Editing a nanobody against a Tox-REase-9 domain-containing protein

The target was a Tox-REase-9 domain-containing protein from Actinomycetes, possibly just one domain of it.

Target sequence: MSYKNALGAGCDFEVTLPSGLRPDAVDWKNRVVRELKSDAKSSQATGRRQLKQYVAELEEMTGQSWTGHLDTYKRFG

Starting nanobody, numbered sequentially like the target: QVQLVESGGGSVQAGGSLRLSCAASGKDLKAYILGWFRQAPGKEREGVAALVGYLGETYYADSVKGRFTVSLDNAKNTVYLQMNSLKPEDTALYYCAANPGRIPDKLLPSEYKYWGQGTQVTVSA

The two are predicted to dock like this:
Amino acid sequence: MSYKNALGAGCDFEVTLPSGLRPDAVDWKNRVVRELKSDAKSSQATGRRQLKQYVAELEEMTGQSWTGHLDTYKRFG
Amino acid sequence: QVQLVESGGGSVQAGGSLRLSCAASGKDLKAYILGWFRQAPGKEREGVAALVGYLGETYYADSVKGRFTVSLDNAKNTVYLQMNSLKPEDTALYYCAANPGRIPDKLLPSEYKYWGQGTQVTVSA
């Protein structure tokens, strides 16, 4: 919930891409796709891998360049 | 894979209105290019209207501009074709179609991968 509030109304949070992939957030207007992961090293690596897949599909779908952005949260605290 | 099911067809007098629905299961239509097509007896299938789900851009055949409106309800995962001021020439089997990738000509049937079964619209004079 706070992630959705931080990104605001410009992002789409319930998108399933034609392949079945489900990014955490898509900003169609600015062509940014986002994934939220913990700050653990393995989680961030997974997130970066997922973002590469999302970007590839979104570029194929739209014919435009896209940016993947990894967002992180702290696991403890 | 996306499964498309049309509904809302029927018989109506000229000047009347109908709204066609195309519901999808399993896939989010917002990520697709969506089209409505029609085929009258003895004629080739032709594009009527199209919508780019993620941009909201719409396209219409000249013969239906100002009379037909395509829209997408994301919550219901359903694309609609509102048909107003219907004419006997609009009589046809109407199909919903979807494509996962970009299409140069959004009203060209050969560009679309997924198709519904069709719903009949009959407009009497």
């Amino acid at each position: 919930m706070s992630y959705k509030n931080a990104l605001g109304a410009g992002c789409d949070f319930e998108v399933t891409l034609p392949s079945g992939l489900r990014p955490d957030a898509v900003d169609w207007k600015n062509r940014v796709v986002r994934e939220l992961k913990s700050d653990a090293k393995s989680s961030q690596a997974t997130g970066r891998r997922q973002l590469k897949q999302y970007v590839a599909e979104l570029e194929e779908m739209t014919g435009q360049s896209w940016t993947g952005h990894l967002d992180t949260y702290k696991r403890f605290g | 894979q996306v499964q498309l099911v049309e509904s809302g067809g029927g018989s109506v007098q000229a000047g009347g209105s109908l709204r066609l629905s195309c519901a999808a299961s399993g896939k989010d239509l917002k990520a697709y290019i969506l089209g409505w097509f029609r085929q009258a007896p003895g004629k080739e299938r032709e594009g009527v209207a199209a919508l780019v789900g993620y941009l909201g851009e719409t396209y219409y055949a000249d013969s239906v501009k100002g009379r037909f409106t395509v829209s997408l309800d994301n919550a219901k995962n359903t694309v609609y074709l509102q048909m107003n001021s219907l004419k006997p020439e609009d009589t046809a089997l109407y199909y919903c179609a979807a494509n996962p990738g970009r299409i140069p000509d959004k009203l060209l049937p050969s560009e679309y991968k997924y198709w519904g079964q069709g719903t009949q619209v009959t407009v009497s004079a």

Nothing was measured in a lab, so every structure and effect here was a computed prediction.

The first mutant was Arg102Leu, in the binder's CDR3. Arg102 had no contacts to assign, since the starting design had no reliable placement on the target. The mutant was predicted to come out level with this parent. It was equally unplaced, so replacing the charge with a greasy side chain was apparently not enough.

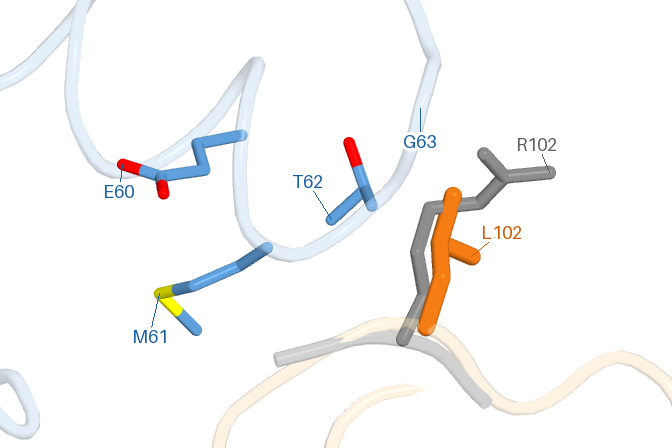
Arg102Leu near target Glu60 to Gly63, with the old side chain gray, the new one orange and target residues blue. In every panel, a dashed line is a polar contact in that particular model; the description keeps to bonds found in a majority of the models.

Tyr54Lys/Pro100Met changed CDR2 and CDR3 together, again without known contacts. When the pair was introduced, predicted binding declined. No dependable pose emerged, and neither edit could be singled out.

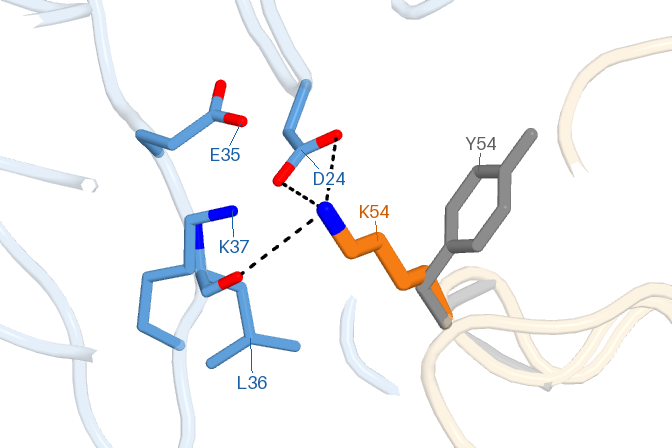
Tyr54Lys near target Asp24, Glu35, Leu36 and Lys37, with the old binder laid onto the new pose.

Ala31Ser/Tyr32Thr put small polar residues at two CDR1 positions whose partners were also unknown. Modelled recognition of the target was poorer. The placement stayed uncertain, leaving no contacts to explain why.

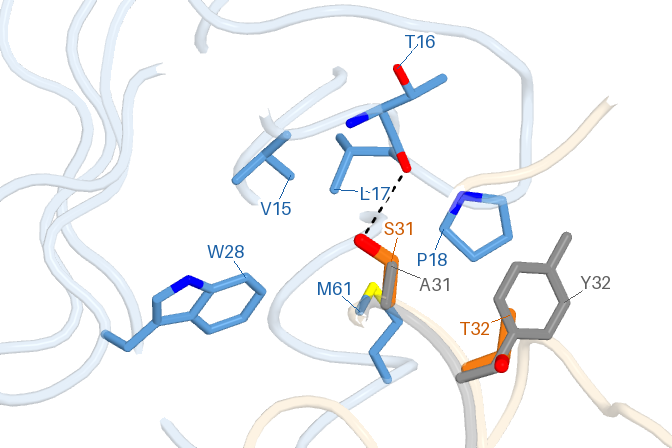
Ala31Ser/Tyr32Thr beside target Val15 to Pro18, Trp28 and Met61.

Arg102Tyr swapped the unplaced arginine for an aromatic residue. The predicted grip tightened greatly, and this became the parent. The nanobody now had a convincing pose, with Tyr102 making backbone-to-backbone hydrogen bonds to target Glu60 and Met61 and packing against Thr62 and Gly63. Since leucine had not achieved this, the broad, flat ring probably mattered, perhaps by lying against the surface that glycine leaves exposed.

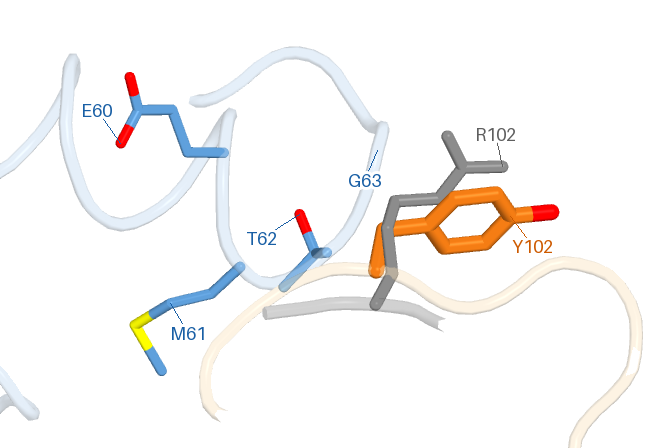
Arg102Tyr beside target Glu60, Met61, Thr62 and Gly63.

Tyr54Trp enlarged a CDR2 residue that rested against target Trp28, Met61 and Thr62 and hydrogen-bonded to the Met61 backbone. It was expected to fall behind the parent. Tryptophan kept all three packing partners but lost the hydrogen bond, which may have cost something in this setting.

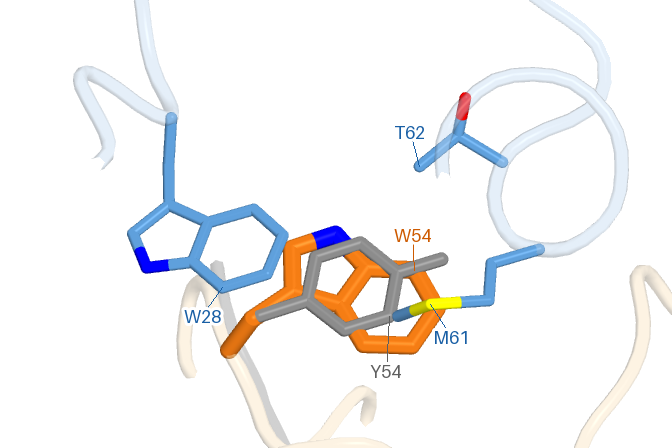
Tyr54Trp with target Trp28, Met61 and Thr62.

Lys30Leu/Leu55Met came next. In CDR1, Lys30 formed a salt bridge with target Asp12 and a hydrogen bond to the Glu14 backbone, while Leu55 in CDR2 only grazed Trp28. With both edits in, computed binding declined sharply. The pose became unreliable. Leucine can make neither of lysine's polar interactions, making it the likelier culprit, though the edits were not separated.

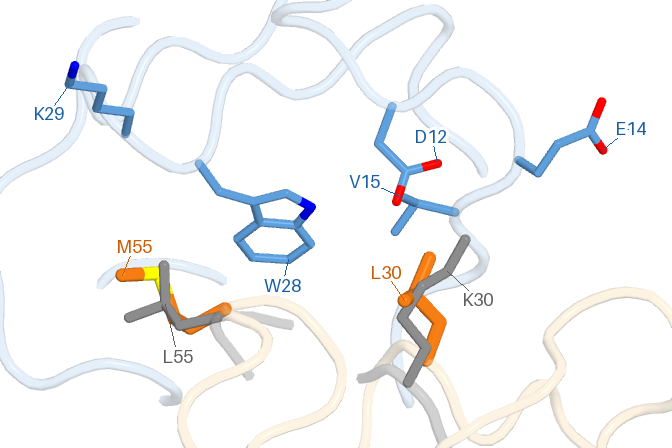
Lys30Leu/Leu55Met with target Asp12, Glu14, Val15, Trp28 and Lys29.

Tyr102Ser shrank the residue that bonded to target Glu60 and Met61 and covered Thr62 and Gly63. Predicted recognition was far poorer. No trustworthy pose remained. Serine offers the same backbone and a hydroxyl, so the ring's packing was probably what held that backbone in place.

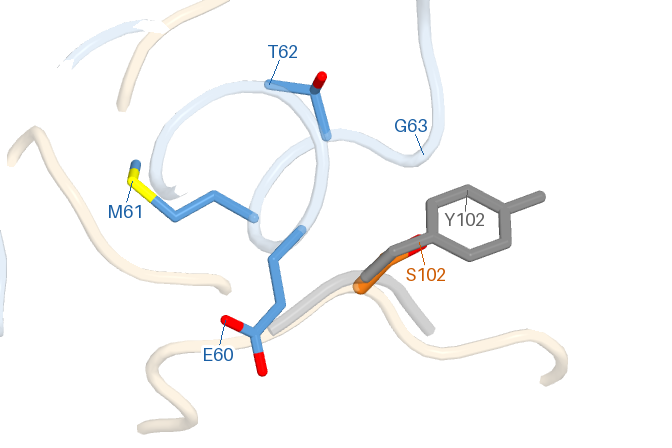
Tyr102Ser near target Glu60 to Gly63.

Leu55Val/Gly101Ala changed two lightly engaged residues: Leu55 brushed target Trp28, and Gly101 in CDR3 brushed Glu60 and Met61. The modelled grip tightened, and both edits were carried forward. The contacts stayed just as light and did not explain the gain. Alanine might have stiffened the loop beside Tyr102, but this pair alone could not assign credit.

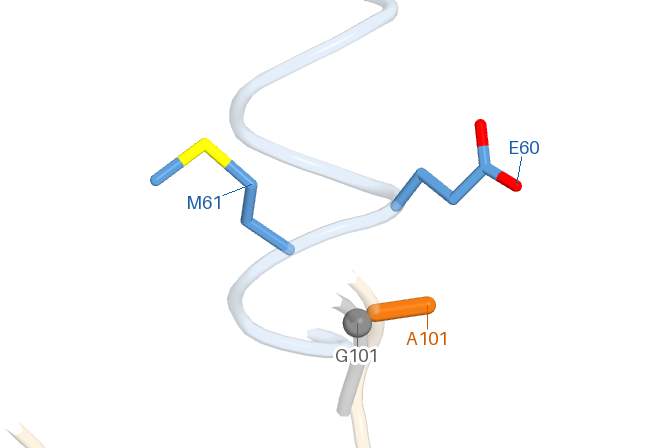
Gly101Ala beside target Glu60 and Met61.

Asp28Glu lengthened a CDR1 side chain that only just reached target Thr16. It was predicted to finish level with the parent and was not kept. Glu28 packed against Thr16, hydrogen-bonded to its backbone and formed a salt bridge with target Arg22. Such polar contacts may only have repaid the cost of shedding water and fixing a flexible side chain.

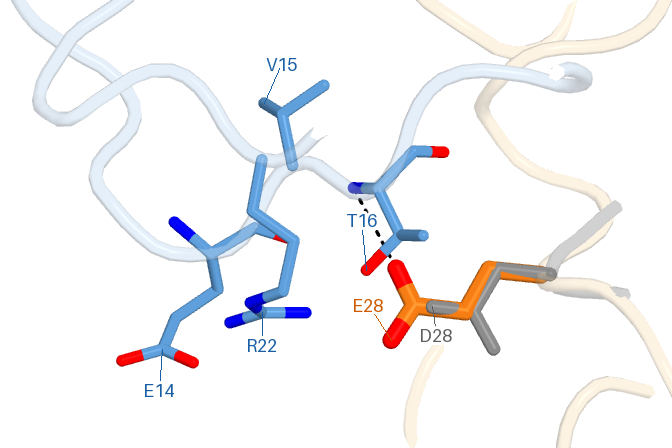
Asp28Glu with target Glu14, Val15, Thr16 and Arg22.

Tyr54Trp was then tried in the parent carrying Val55 and Ala101, where Tyr54 still contacted target Trp28, Met61 and Thr62 and bonded to the Met61 backbone. This time predicted binding held steady, and the parent stayed. Tryptophan again kept the packing without the hydrogen bond. That bond therefore seemed dispensable in some settings, though the contacts did not show why the two results differed.

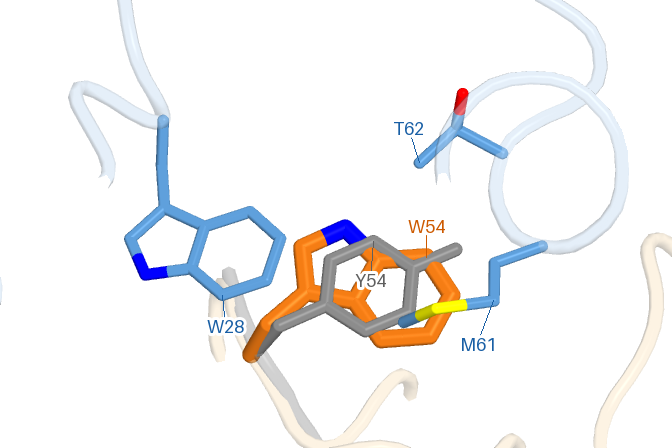
Tyr54Trp against target Trp28, Met61 and Thr62.

Tyr32Phe removed the hydroxyl from a CDR1 ring lying against target Pro18. Computed recognition was poorer. Phe32 still packed there, and the binder even gained contacts, from Lys27 to Pro18 and from Ala31 to target Leu17. Nothing in these contacts accounted for the decline.

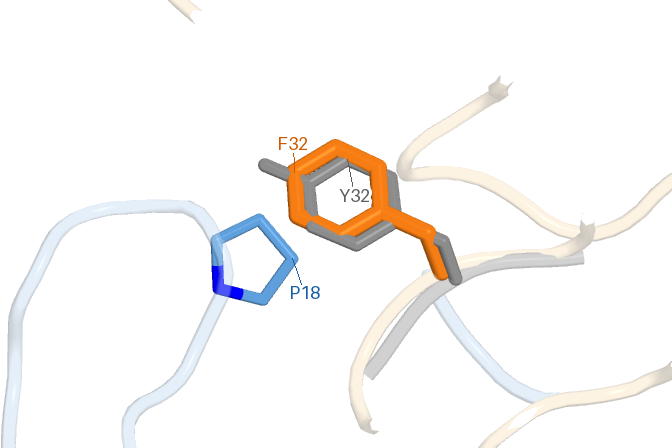
Tyr32Phe beside target Pro18.

Ala101Gly/Tyr102Arg restored the starting CDR3. Ala101 had skimmed target Glu60 and Met61, while Tyr102 bonded to their backbone and packed against Thr62 and Gly63. The predicted grip loosened drastically. The pose was lost, and because Gly101 had earlier supported one alongside Tyr102, the arginine was the stronger suspect.

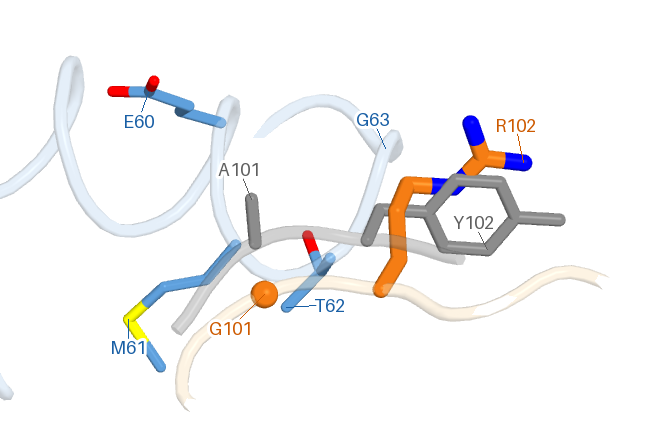
Ala101Gly/Tyr102Arg near target Glu60 to Gly63.

Ala31Val added two methyl groups to a CDR1 residue that packed against target Pro18. It was predicted to come out ahead and became the parent. Val31 kept the Pro18 contact and also reached target Trp28, likely filling nonpolar space between the two rings that alanine was too short to span.

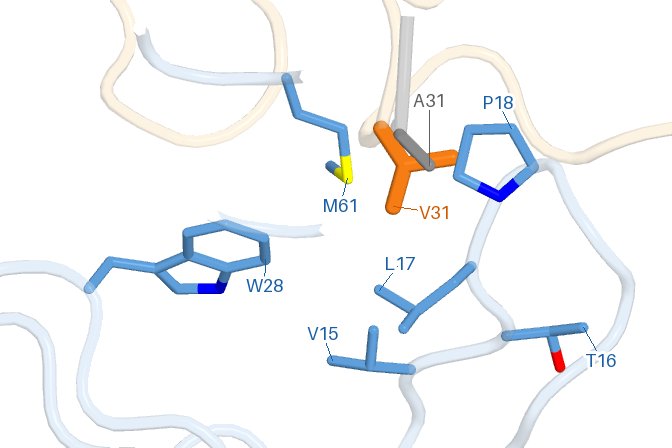
Ala31Val among target Val15 to Pro18, Trp28 and Met61.

Tyr54Ile/Ala101Ser altered two neighbors of target Met61. Tyr54 bonded to its backbone and packed against it, Trp28 and Thr62, while Ala101 lightly touched it and Glu60. When these edits went in, modelled binding declined steeply. No credible placement survived. Losing the aromatic surface at 54 was a plausible cause, but the serine could also have contributed.

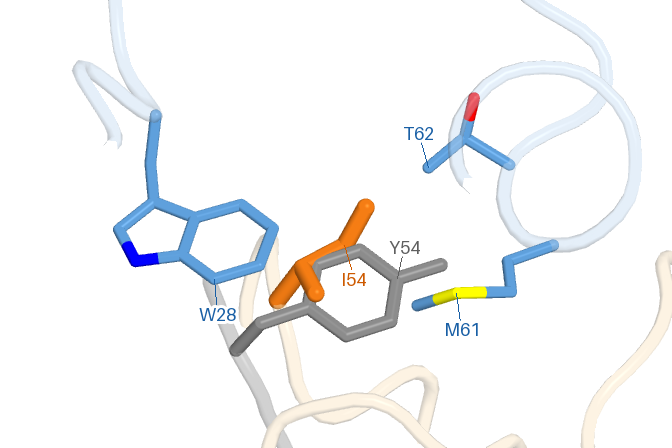
Tyr54Ile near target Trp28, Met61 and Thr62.

Lys30Arg/Val31Asn changed adjacent CDR1 residues. Lys30 paired with target Asp12, bonded to the Glu14 backbone and packed against Val15, and Val31 sat against Pro18 and Trp28. Predicted recognition was much poorer. Again the pose dissolved. Asparagine may have been too polar for valine's site, or arginine the wrong shape despite its matching charge.

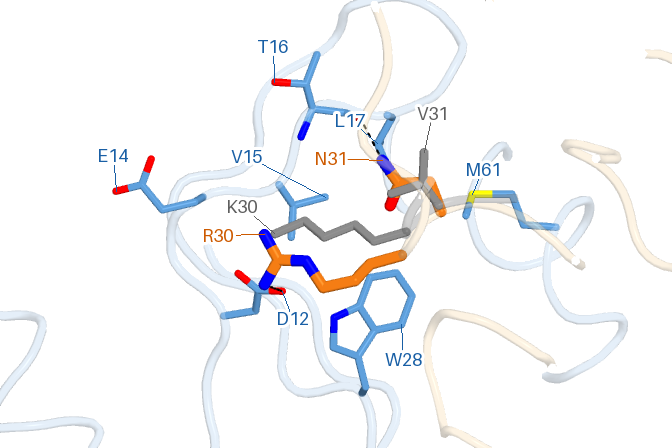
Lys30Arg/Val31Asn with target Asp12, Glu14 to Leu17, Trp28 and Met61.

Val55Leu returned the original residue to a position where valine made only glancing contact with target Trp28. The computed grip neither tightened nor loosened, so Val55 stayed. Leucine packed more fully against Trp28 to no evident benefit. This suggested that Ala101 had supplied the earlier paired gain, although the parent had since acquired Val31.

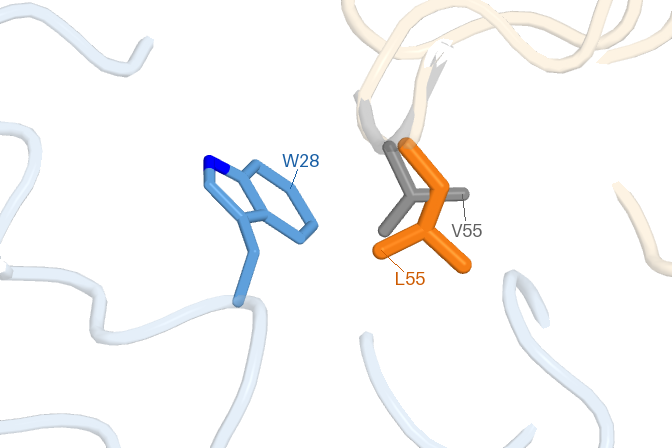
Val55Leu beside target Trp28.

Tyr102Val put a small branched side chain where tyrosine bonded to target Glu60 and Met61 and lay against Thr62 and Gly63. It was expected to trail the parent. Valine kept both backbone bonds and both packing partners, so the loss presumably came from covering them less fully than a ring did.

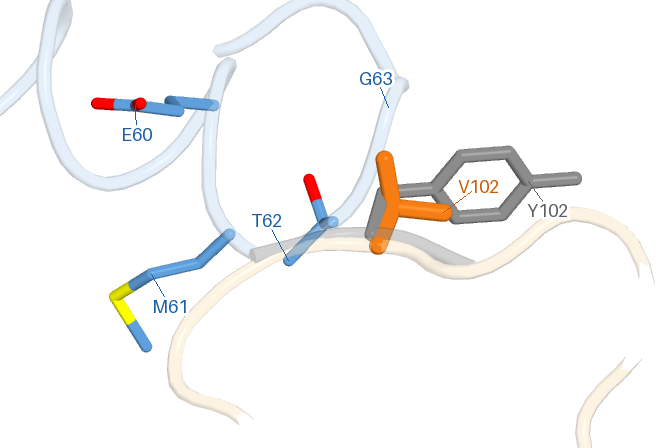
Tyr102Val with target Glu60, Met61, Thr62 and Gly63.

Tyr102Arg changed that same residue, with the same four target partners, while leaving Ala101 in place. With arginine introduced, predicted binding declined sharply. A pose persisted, and Arg102 still packed against Thr62 and Gly63, but only the backbone bond to Met61 remained. A flexible, charged side chain seemed less able than the ring to seat this loop, even with acidic target residues nearby.

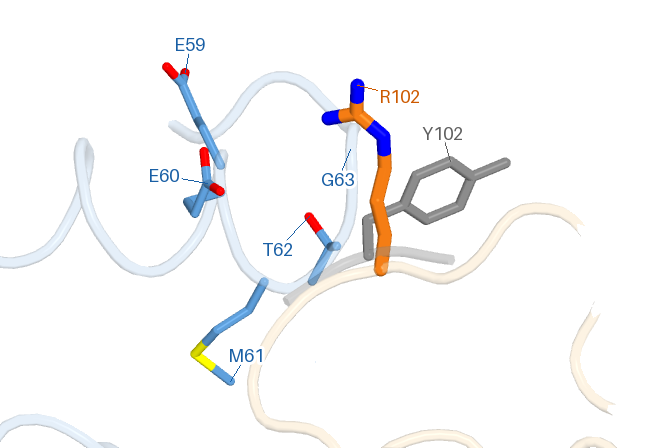
Tyr102Arg with target Glu59 to Gly63.

The best design overall was the parent carrying Ala31Val/Leu55Val/Gly101Ala/Arg102Tyr. It had a confidently modelled interface and was predicted to bind far better than the start.

Final sequence: QVQLVESGGGSVQAGGSLRLSCAASGKDLKVYILGWFRQAPGKEREGVAALVGYVGETYYADSVKGRFTVSLDNAKNTVYLQMNSLKPEDTALYYCAANPAYIPDKLLPSEYKYWGQGTQVTVSA

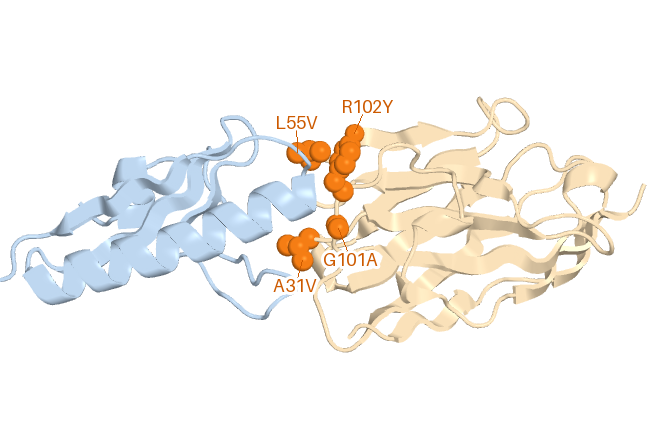
The whole final complex, with the target pale blue, the binder pale orange and side chains that differ from the start as orange spheres.

Taken together, the predictions favored covering two neighboring parts of the target. At the helix end spanning target Glu60 to Gly63, they favored tyrosine at binder position 102, supplying backbone hydrogen bonds and a broad packing face. They also favored an aromatic residue at 54 against target Trp28, Met61 and Thr62, with tyrosine the safer choice. Alanine at 101 probably helped, while position 55 accepted valine or leucine.

Along the target loop from Asp12 to Pro18, the favored binder had Lys30 pairing with Asp12 and a compact hydrophobic Val31 bridging Pro18 and Trp28. Binder Tyr32 and Pro100 also packed against Pro18, and Lys27 bonded to its backbone.

The predictions argued against small, aliphatic or positively charged replacements for binder Tyr102, and against removing the Tyr32 hydroxyl. Replacing Lys30, making position 31 polar and dropping the ring at 54 all looked risky, though these were only tried in pairs. Extra contacts from binder positions 28 and 55 brought no predicted gain.